Interviewer: The target is ferredoxin, with this sequence: MNEDAAADPATADPETIEQAERALALLGGFAPRRHIFLCVDPEQDKCCPREKGRESWAYLKRRLGELGLGGHVGVLRSKAGCLRVCLAGPVAVVYPEGVWYHSCSPAVLERIIVEHLGQGRPVEDYRLTPPSPLTPPSPLTPRSSTGSR

The starting minibinder is: GNSYEESNRERFQELVRVFEQARDRAKELRAAGQSVSSKDLAFIAAGQVVLDNQDDDYDLDDERIELIKEAFRELFRKLQ

Co-folded model of the target and the binder:
């Protein structure tokens, strides 16, 4: 079983898997307190120019480092090529709360870094929130159709 | 420039030197016919992967750099 699995070219061998585990441990990845994913380098120009994403990513990297949040505090950061919400960008999401943010310029990121990543308080001003449940449109009152008003 | 970025670069360069000392010591032991445990070799390989895969601007922050540096200093001491 193990020899057959290790010889399978579609499956990484056990030595390589252990190396990956140790690398992830060195990065602090097994015990994160919070993890921010920022949409950077979108594949299409519909939602956010690459330069805006790059600017925001550079800001995030620097400020987390300056504040020391990446060490024992356990704040992780990752670029995501596309978070599938390529509107109102740059878009970010923070776990474990699952809070999604729009308009993540450096100024917005500063608030997210200090308030949410550092203190655990989501920044509600920029949070994407669930819309009203999808329902059929309510019947419009007839006043729009008559012109008598 | 940015004094944080300069300090971070210096810390990262020191981490690279500390890592290389541990890696080279393990290589030296093996060339002399002494064994280095498979766990220690995997640890060195993992360190190499982490250091080789930094983004353009030294992605590790200072505190993470210091944690990794201490891990490889400890490995170096073990291999004496």
């Amino acid at each position: 079983m193990n020899e057959d699995a290790a010889a399978d070219p579609a499956t990484a061998d056990p030595e390589t898997i252990e190396q990956a585990e140790r690398a992830l441990a060195l990065l602090g990845g097994f015990a994160p307190r919070r993890h921010i994913f920022l949409c950077v380098d979108p594949e299409q120009d519909k939602c956010c120019p690459r330069e805006k994403g790059r600017e925001s990513w550079a800001y995030l990297k620097r400020r987390l480092g300056e504040l020391g949040l990446g060490g024992h505090v356990g704040v992780l950061r990752s670029k995501a090529g596309c978070l599938r919400v390529c509107l109102a960008g740059p878009v970010a999401v923070v776990y474990p709360e699952g809070v999604w943010y729009h308009s993540c310029s450096p100024a917005v990121l500063e608030r997210i870094i200090v308030e949410h990543l550092g203190q655990g308080r989501p920044v509600e001003d920029y949070r994407l929130t669930p819309p009203s449940p999808l329902t059929p449109p309510s019947p419009l009152t007839p006043r729009s159709s008559t012109g008598s008003r | 420039g940015n004094s944080y970025e300069e300090s971070n670069r210096e810390r990262f360069q020191e981490l690279v030197r500390v890592f290389e000392q541990a890696r080279d010591r393990a290589k030296e032991l093996r060339a002399a016919g002494q064994s280095v445990s498979s766990k220690d070799l995997a640890f060195i390989a993992a360190g190499q992967v982490v250091l080789d895969n930094q983004d353009d601007d030294y992605d590790l922050d200072d505190e993470r750099i210091e944690l990794i540096k201490e891990a490889f200093r400890e490995l170096f001491r073990k291999l004496q």

Designer: Every structure and binding outcome here is computed rather than measured.

Interviewer: What would you expect p.Glu63Ala in the binder to do to binding?

Designer: I'd expect it to strengthen binding. Glu63, in helix 3, hydrogen-bonds to target His72 and rests against Gly71; alanine trades those contacts for target Gly68. A small, uncharged side chain may suit this glycine-rich loop better. This candidate becomes the reference, the design that further mutations build on.

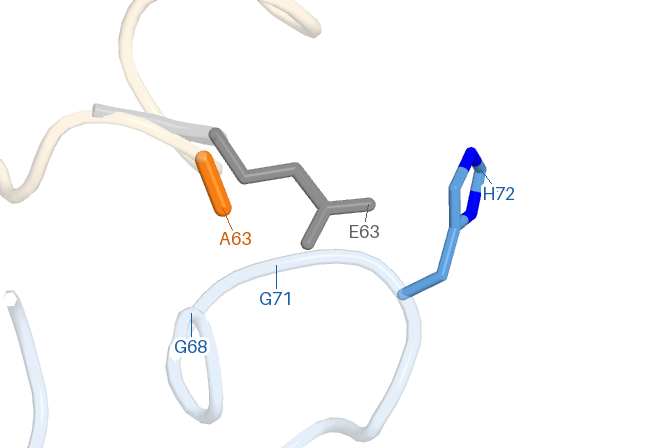
p.Glu63Ala, with the old side chain gray, the new one orange, and target Gly68, Gly71 and His72 blue. In every panel, a dashed line is a polar contact in that particular model; some don't hold up in repeat predictions, and the text doesn't count them.

Interviewer: Tell me if p.Ala63Asp compromises binding.

Designer: Yes, it is predicted to. Aspartate touches target Gly71 instead of Gly68, and binder Arg64 loses its hydrogen bond to the target's Gly70 backbone. Both acids trail alanine here, so the reference stays.

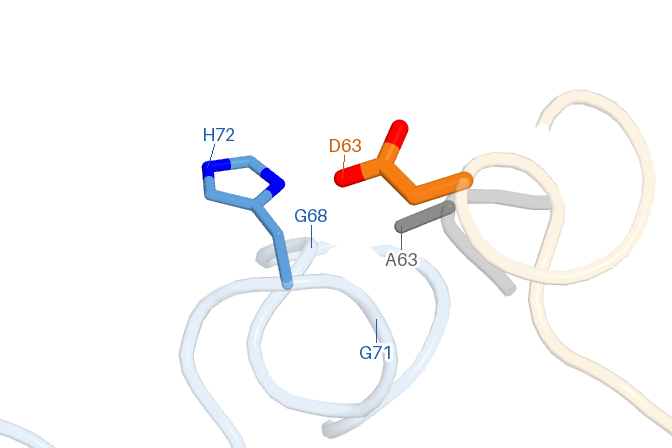
p.Ala63Asp beside target Gly68, Gly71 and His72.

Interviewer: Is p.Phe43Met/p.Arg64His worth synthesizing, judging by its predicted binding?

Designer: No, it is predicted to bind worse. Methionine keeps phenylalanine's contact with target Leu26 but loses Arg22. Arginine hydrogen-bonds to the target backbone at Leu26, Gly70 and Gly71, whereas histidine bonds at Leu27 instead. Either mutation could be responsible.

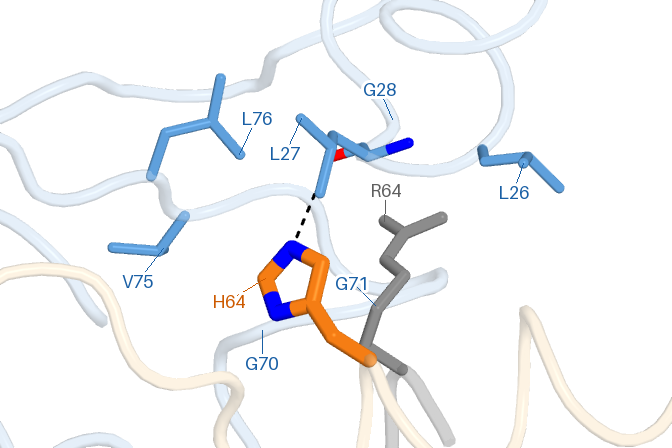
p.Arg64His among target Leu26, Leu27, Gly70 and Gly71.

Interviewer: Suppose p.Ala42Glu/p.Leu60Phe were introduced. What would happen to binding?

Designer: It is expected to weaken greatly, and no reliable bound arrangement emerges. In the reference, Ala42 in helix 2 sits against target Glu18, and loop residue Leu60 grazes target Leu27. Repulsion between glutamates is plausible, but so is crowding by phenylalanine.

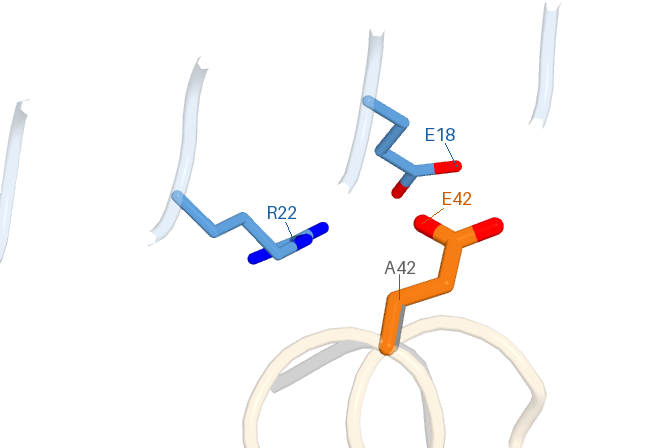
p.Ala42Glu overlaid on the reference pose, near target Glu18 and Arg22.

Interviewer: What's the predicted effect of p.Arg64Ile/p.Leu67Thr?

Designer: Negative. Isoleucine touches target Gly71, but its side chain cannot donate arginine's hydrogen bonds. One helical turn along, Leu67 covers target Gly71 and His72, while threonine retains only His72.

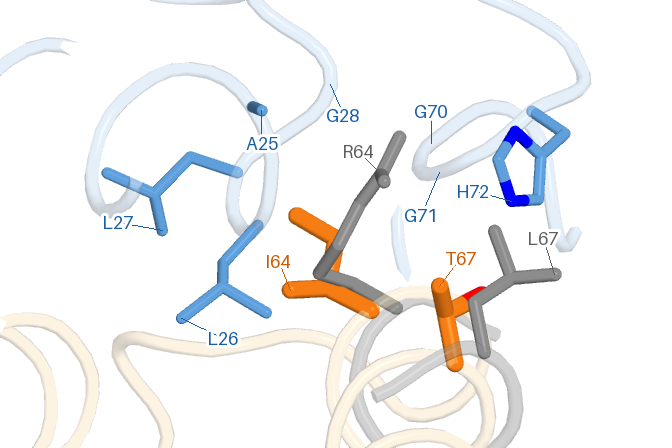
p.Arg64Ile/p.Leu67Thr with target Leu26, Gly70, Gly71 and His72.

Interviewer: What do you expect from p.Asp57Asn/p.Leu67Phe?

Designer: Much weaker predicted binding. Asp57, in the binder's loop, forms a salt bridge with target Lys79 and hydrogen bonds with Trp57 and Arg77; neutral asparagine merely leans on Lys79. Phenylalanine leaves target Gly71 and His72 and only brushes Leu26, so both sites lose contacts.

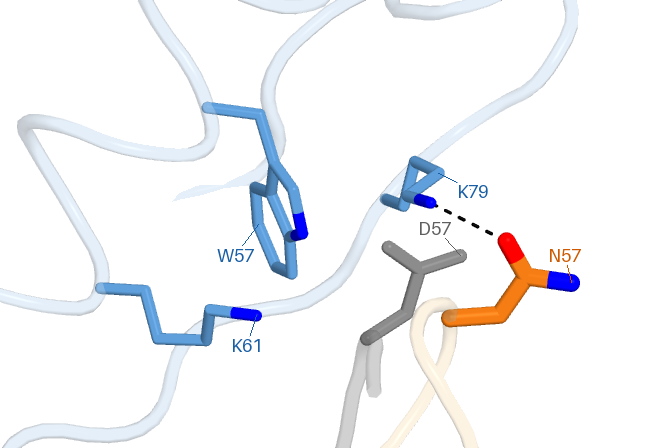
p.Asp57Asn near target Trp57, Lys61 and Lys79.

Interviewer: Does p.Asp62Pro/p.Ala71Gln compromise binding?

Designer: No, predicted binding strengthens. Neither original residue contacts the target steadily. Proline now meets target Gly65, and glutamine grazes Leu26. Binder Asp61 also exchanges a hydrogen bond to target Gly70 for a salt bridge with Arg77. Proline may steady the start of helix 3, though its contribution isn't isolated. Both mutations join the reference.

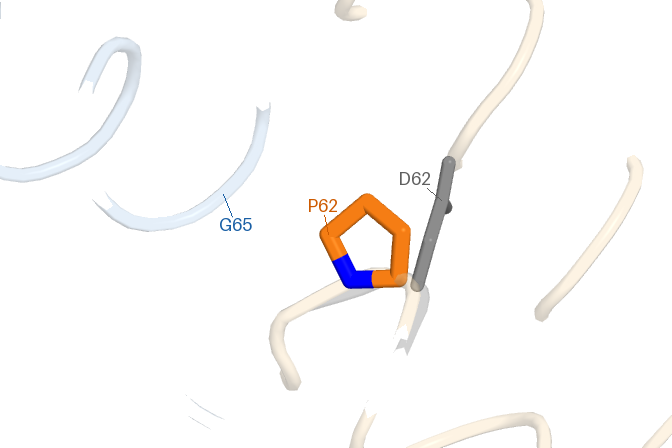
p.Asp62Pro beside target Gly65.

Interviewer: Would p.Glu5Asp/p.Asp57His be worth making?

Designer: No, it is predicted to bind far worse, and its placement is uncertain. Glu5, in helix 1, has no lasting target contact, so I suspect the removal of Asp57's charge beside target Lys79, without excluding the other mutation.

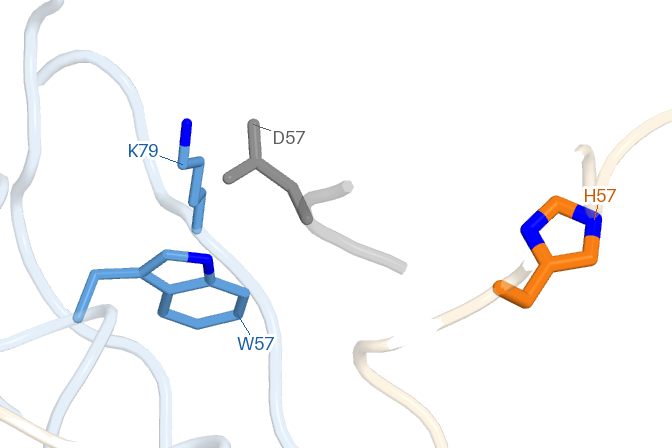
p.Asp57His overlaid on the reference pose, near target Trp57 and Lys79.

Interviewer: Suppose the binder carried p.Ala42Asn/p.Val50Tyr. What then?

Designer: Predicted binding falls sharply, with no dependable complex to inspect. Val50 normally nestles against target Ala23, Leu26 and Leu27, and Ala42 against Glu18. Larger residues may not fit where helix 2 meets this target helix.

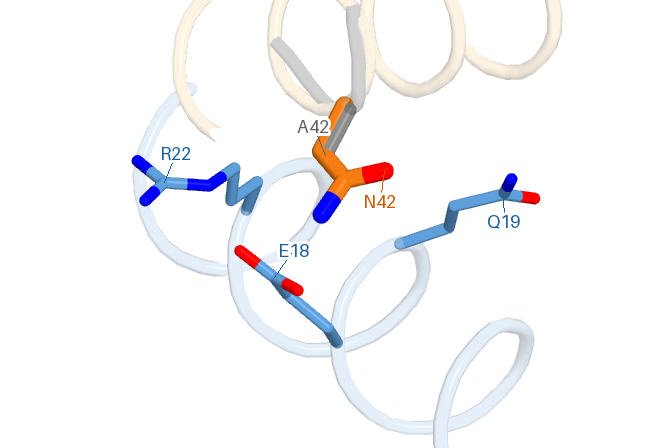
p.Ala42Asn overlaid on the reference pose, near target Glu18, Gln19 and Arg22.

Interviewer: What's the expected effect of p.Asp61Glu?

Designer: Negative. Both acids touch target Gly65 and Gly70 and pair with Arg77, so their own contacts don't explain it. Binder Ala63 loses target Gly68, which suggests that the longer side chain nudges its neighbours.

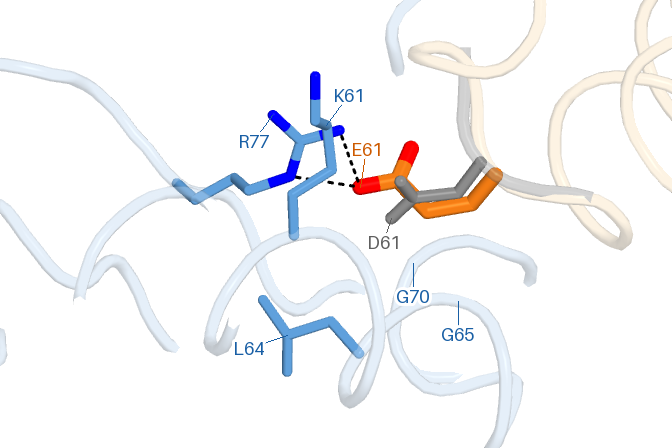
p.Asp61Glu with target Gly65, Gly70 and Arg77.

Interviewer: What would p.Ala63Val do to predicted binding strength, if anything?

Designer: Probably weaken it. Valine keeps target Gly68 and adds Gly71, but salt bridges disappear between binder Asp59 and target Lys61, and between binder Asp61 and target Arg77. The extra bulk may displace the acidic loop.

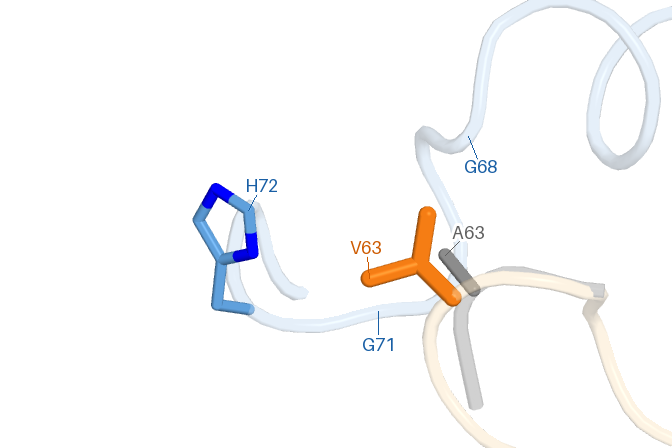
p.Ala63Val beside target Gly68, Gly71 and His72.

Interviewer: Tell me whether p.Ala22Leu/p.Leu67Ile harms binding.

Designer: It doesn't; it is predicted to strengthen it. In the current reference Leu67 touches only target Gly71, while isoleucine also reaches His72. Binder position 22, in helix 1, makes no steady target contact either way. Isoleucine's shape may fit better, although Leu22 could help indirectly. Both are carried forward.

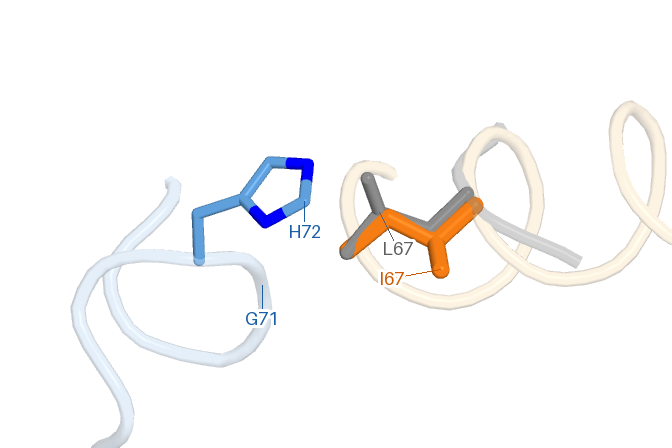
p.Leu67Ile beside target Gly71 and His72.

Interviewer: Is p.Tyr4Ile/p.Ala63Arg a candidate worth synthesizing?

Designer: No, it is expected to bind much worse. Tyr4, in helix 1, lies across target Arg62, Gly65 and Glu66, and isoleucine holds none of them. Arginine hydrogen-bonds to target His72, but alanine's Gly68 contact goes, as do the salt bridges from binder Asp56 and Asp61.

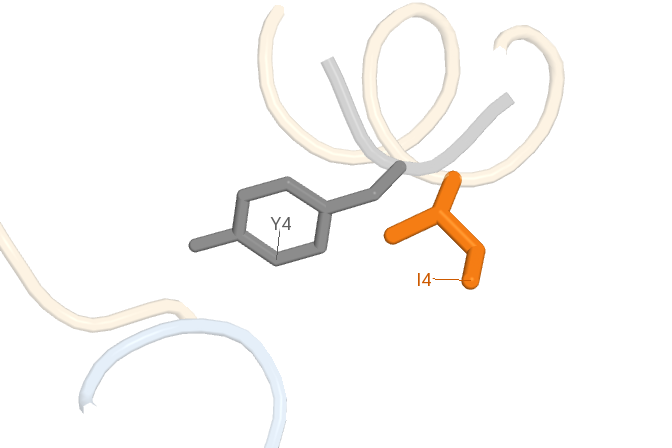
p.Tyr4Ile, with the earlier binder overlaid on the new pose and no target residue near enough to draw.

Interviewer: What would happen with p.Asp56Tyr?

Designer: Modelled binding weakens greatly. The loop aspartate pairs with target Lys61, whereas tyrosine finds no steady partner. Neighbouring Asp55 also loses its salt bridge to target Lys79. Charge appears more useful here than aromatic surface.

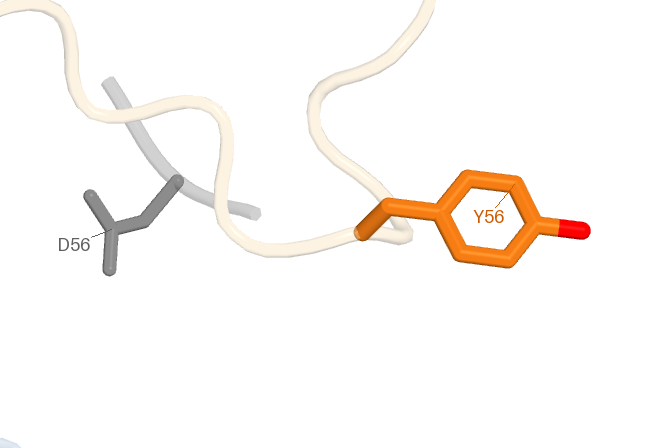
p.Asp56Tyr, with the earlier binder overlaid on the new pose and no target residue near enough to draw.

Interviewer: Briefly, what's the predicted effect of p.Asp61Leu?

Designer: Strongly negative, with no trustworthy placement on the target. Leucine branches like aspartate but cannot form its salt bridge with target Arg77. Given the glutamate result, both charge and length seem to matter.

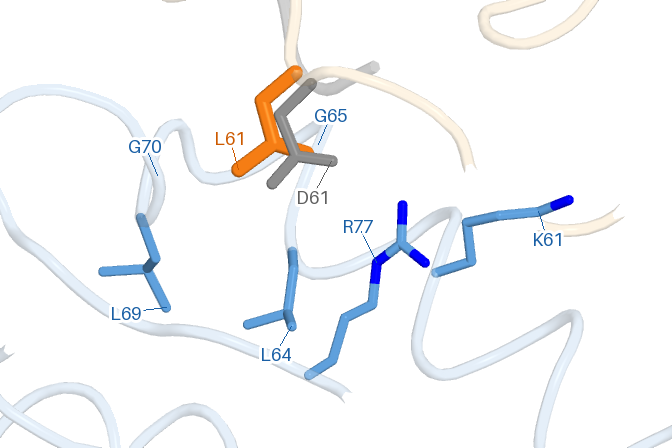
p.Asp61Leu with target Gly65, Gly70 and Arg77.

Interviewer: What would you expect p.Asp55Gln/p.Asp59Trp to do?

Designer: It is predicted to weaken binding severely. Asp55 pairs with target Lys79, and Asp59 with target Lys61 and Arg77. Their neutral replacements keep only a backbone hydrogen bond from position 59 to Arg77. Lost charge pairing is the likely cause, but I can't divide the blame.

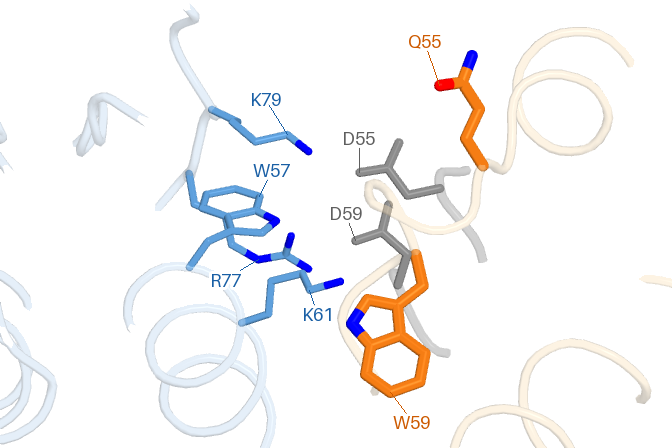
p.Asp55Gln/p.Asp59Trp with target Trp57, Lys61, Arg77 and Lys79.

Interviewer: Does p.Ala45Leu compromise binding?

Designer: Yes, according to the prediction. Either residue touches target Gln19 from helix 2. With leucine, binder Asp55, Asp56 and Asp61 lose salt bridges, although the loop gains hydrogen bonds. Added bulk may shift how the whole binder sits.

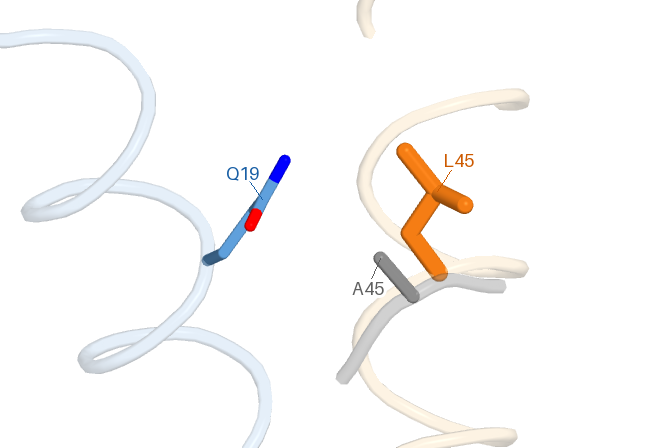
p.Ala45Leu beside target Gln19.

Interviewer: If my goal is tighter predicted binding, is p.Arg64Gln worth making?

Designer: No, it is predicted to bind far worse. Glutamine hydrogen-bonds to the target's Leu27 backbone, giving up arginine's bonds to Leu26, Gly70 and Gly71. It seems to lack the reach and hydrogen-bond donors to tie the target's helix and loop together.

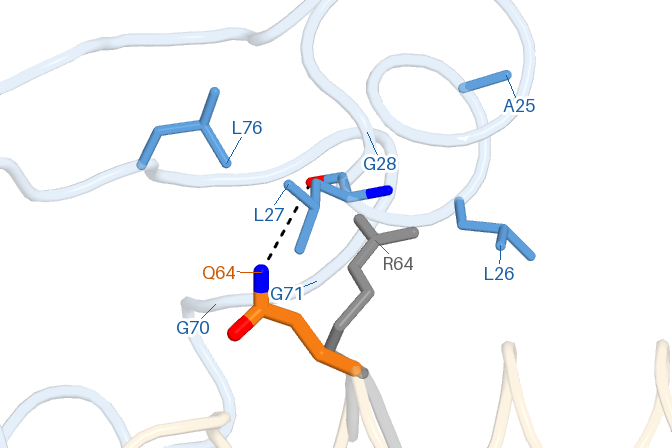
p.Arg64Gln among target Leu26, Leu27, Gly70 and Gly71.

Interviewer: Suppose p.Asp61Ser/p.Ala63Ser were introduced. How would binding respond?

Designer: It is expected to weaken. Ser61 loses the salt bridge to target Arg77 and only skims Gly65, Gly70 and Gly71. Ser63 likewise loosens alanine's contact with target Gly68. Small size alone appears insufficient.

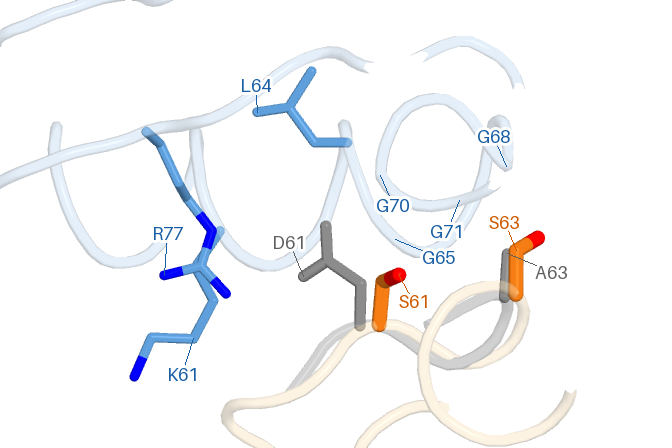
p.Asp61Ser/p.Ala63Ser with target Gly65, Gly68, Gly70, Gly71 and Arg77.

Interviewer: Which candidate is best overall?

Designer: The one carrying p.Ala22Leu/p.Asp62Pro/p.Glu63Ala/p.Leu67Ile/p.Ala71Gln. It is predicted to bind far better than the start, with a confidently modelled interface.

Its sequence is: GNSYEESNRERFQELVRVFEQLRDRAKELRAAGQSVSSKDLAFIAAGQVVLDNQDDDYDLDPARIEIIKEQFRELFRKLQ

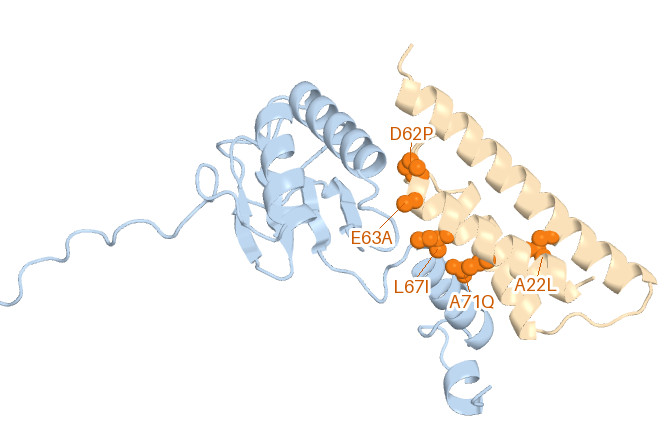
The final complex, with the target pale blue, the binder pale orange and side chains that differ from the start as orange spheres.

Interviewer: What does this target want from a binder?

Designer: The predictions favor an acidic binder loop, with aspartates at 55, 56, 57, 59 and 61, facing target Lys61, Arg77 and Lys79. In helix 3 they favor Arg64 for bonding to the target backbone, and small, nonpolar Ala63 against the target's glycine-rich loop. Pro62 and Ile67 add packing, though each is supported only alongside another mutation.

Elsewhere, they favor keeping aromatic Tyr4 and a compact helix 2 face, with Ala42, Ala45 and Val50 along the target helix from Glu18 to Leu27. Of these binder positions, only 45 is varied alone. They argue against neutralizing the loop, lengthening Asp61, replacing Arg64, or enlarging Ala45 or Ala63, where added bulk can cost salt bridges elsewhere.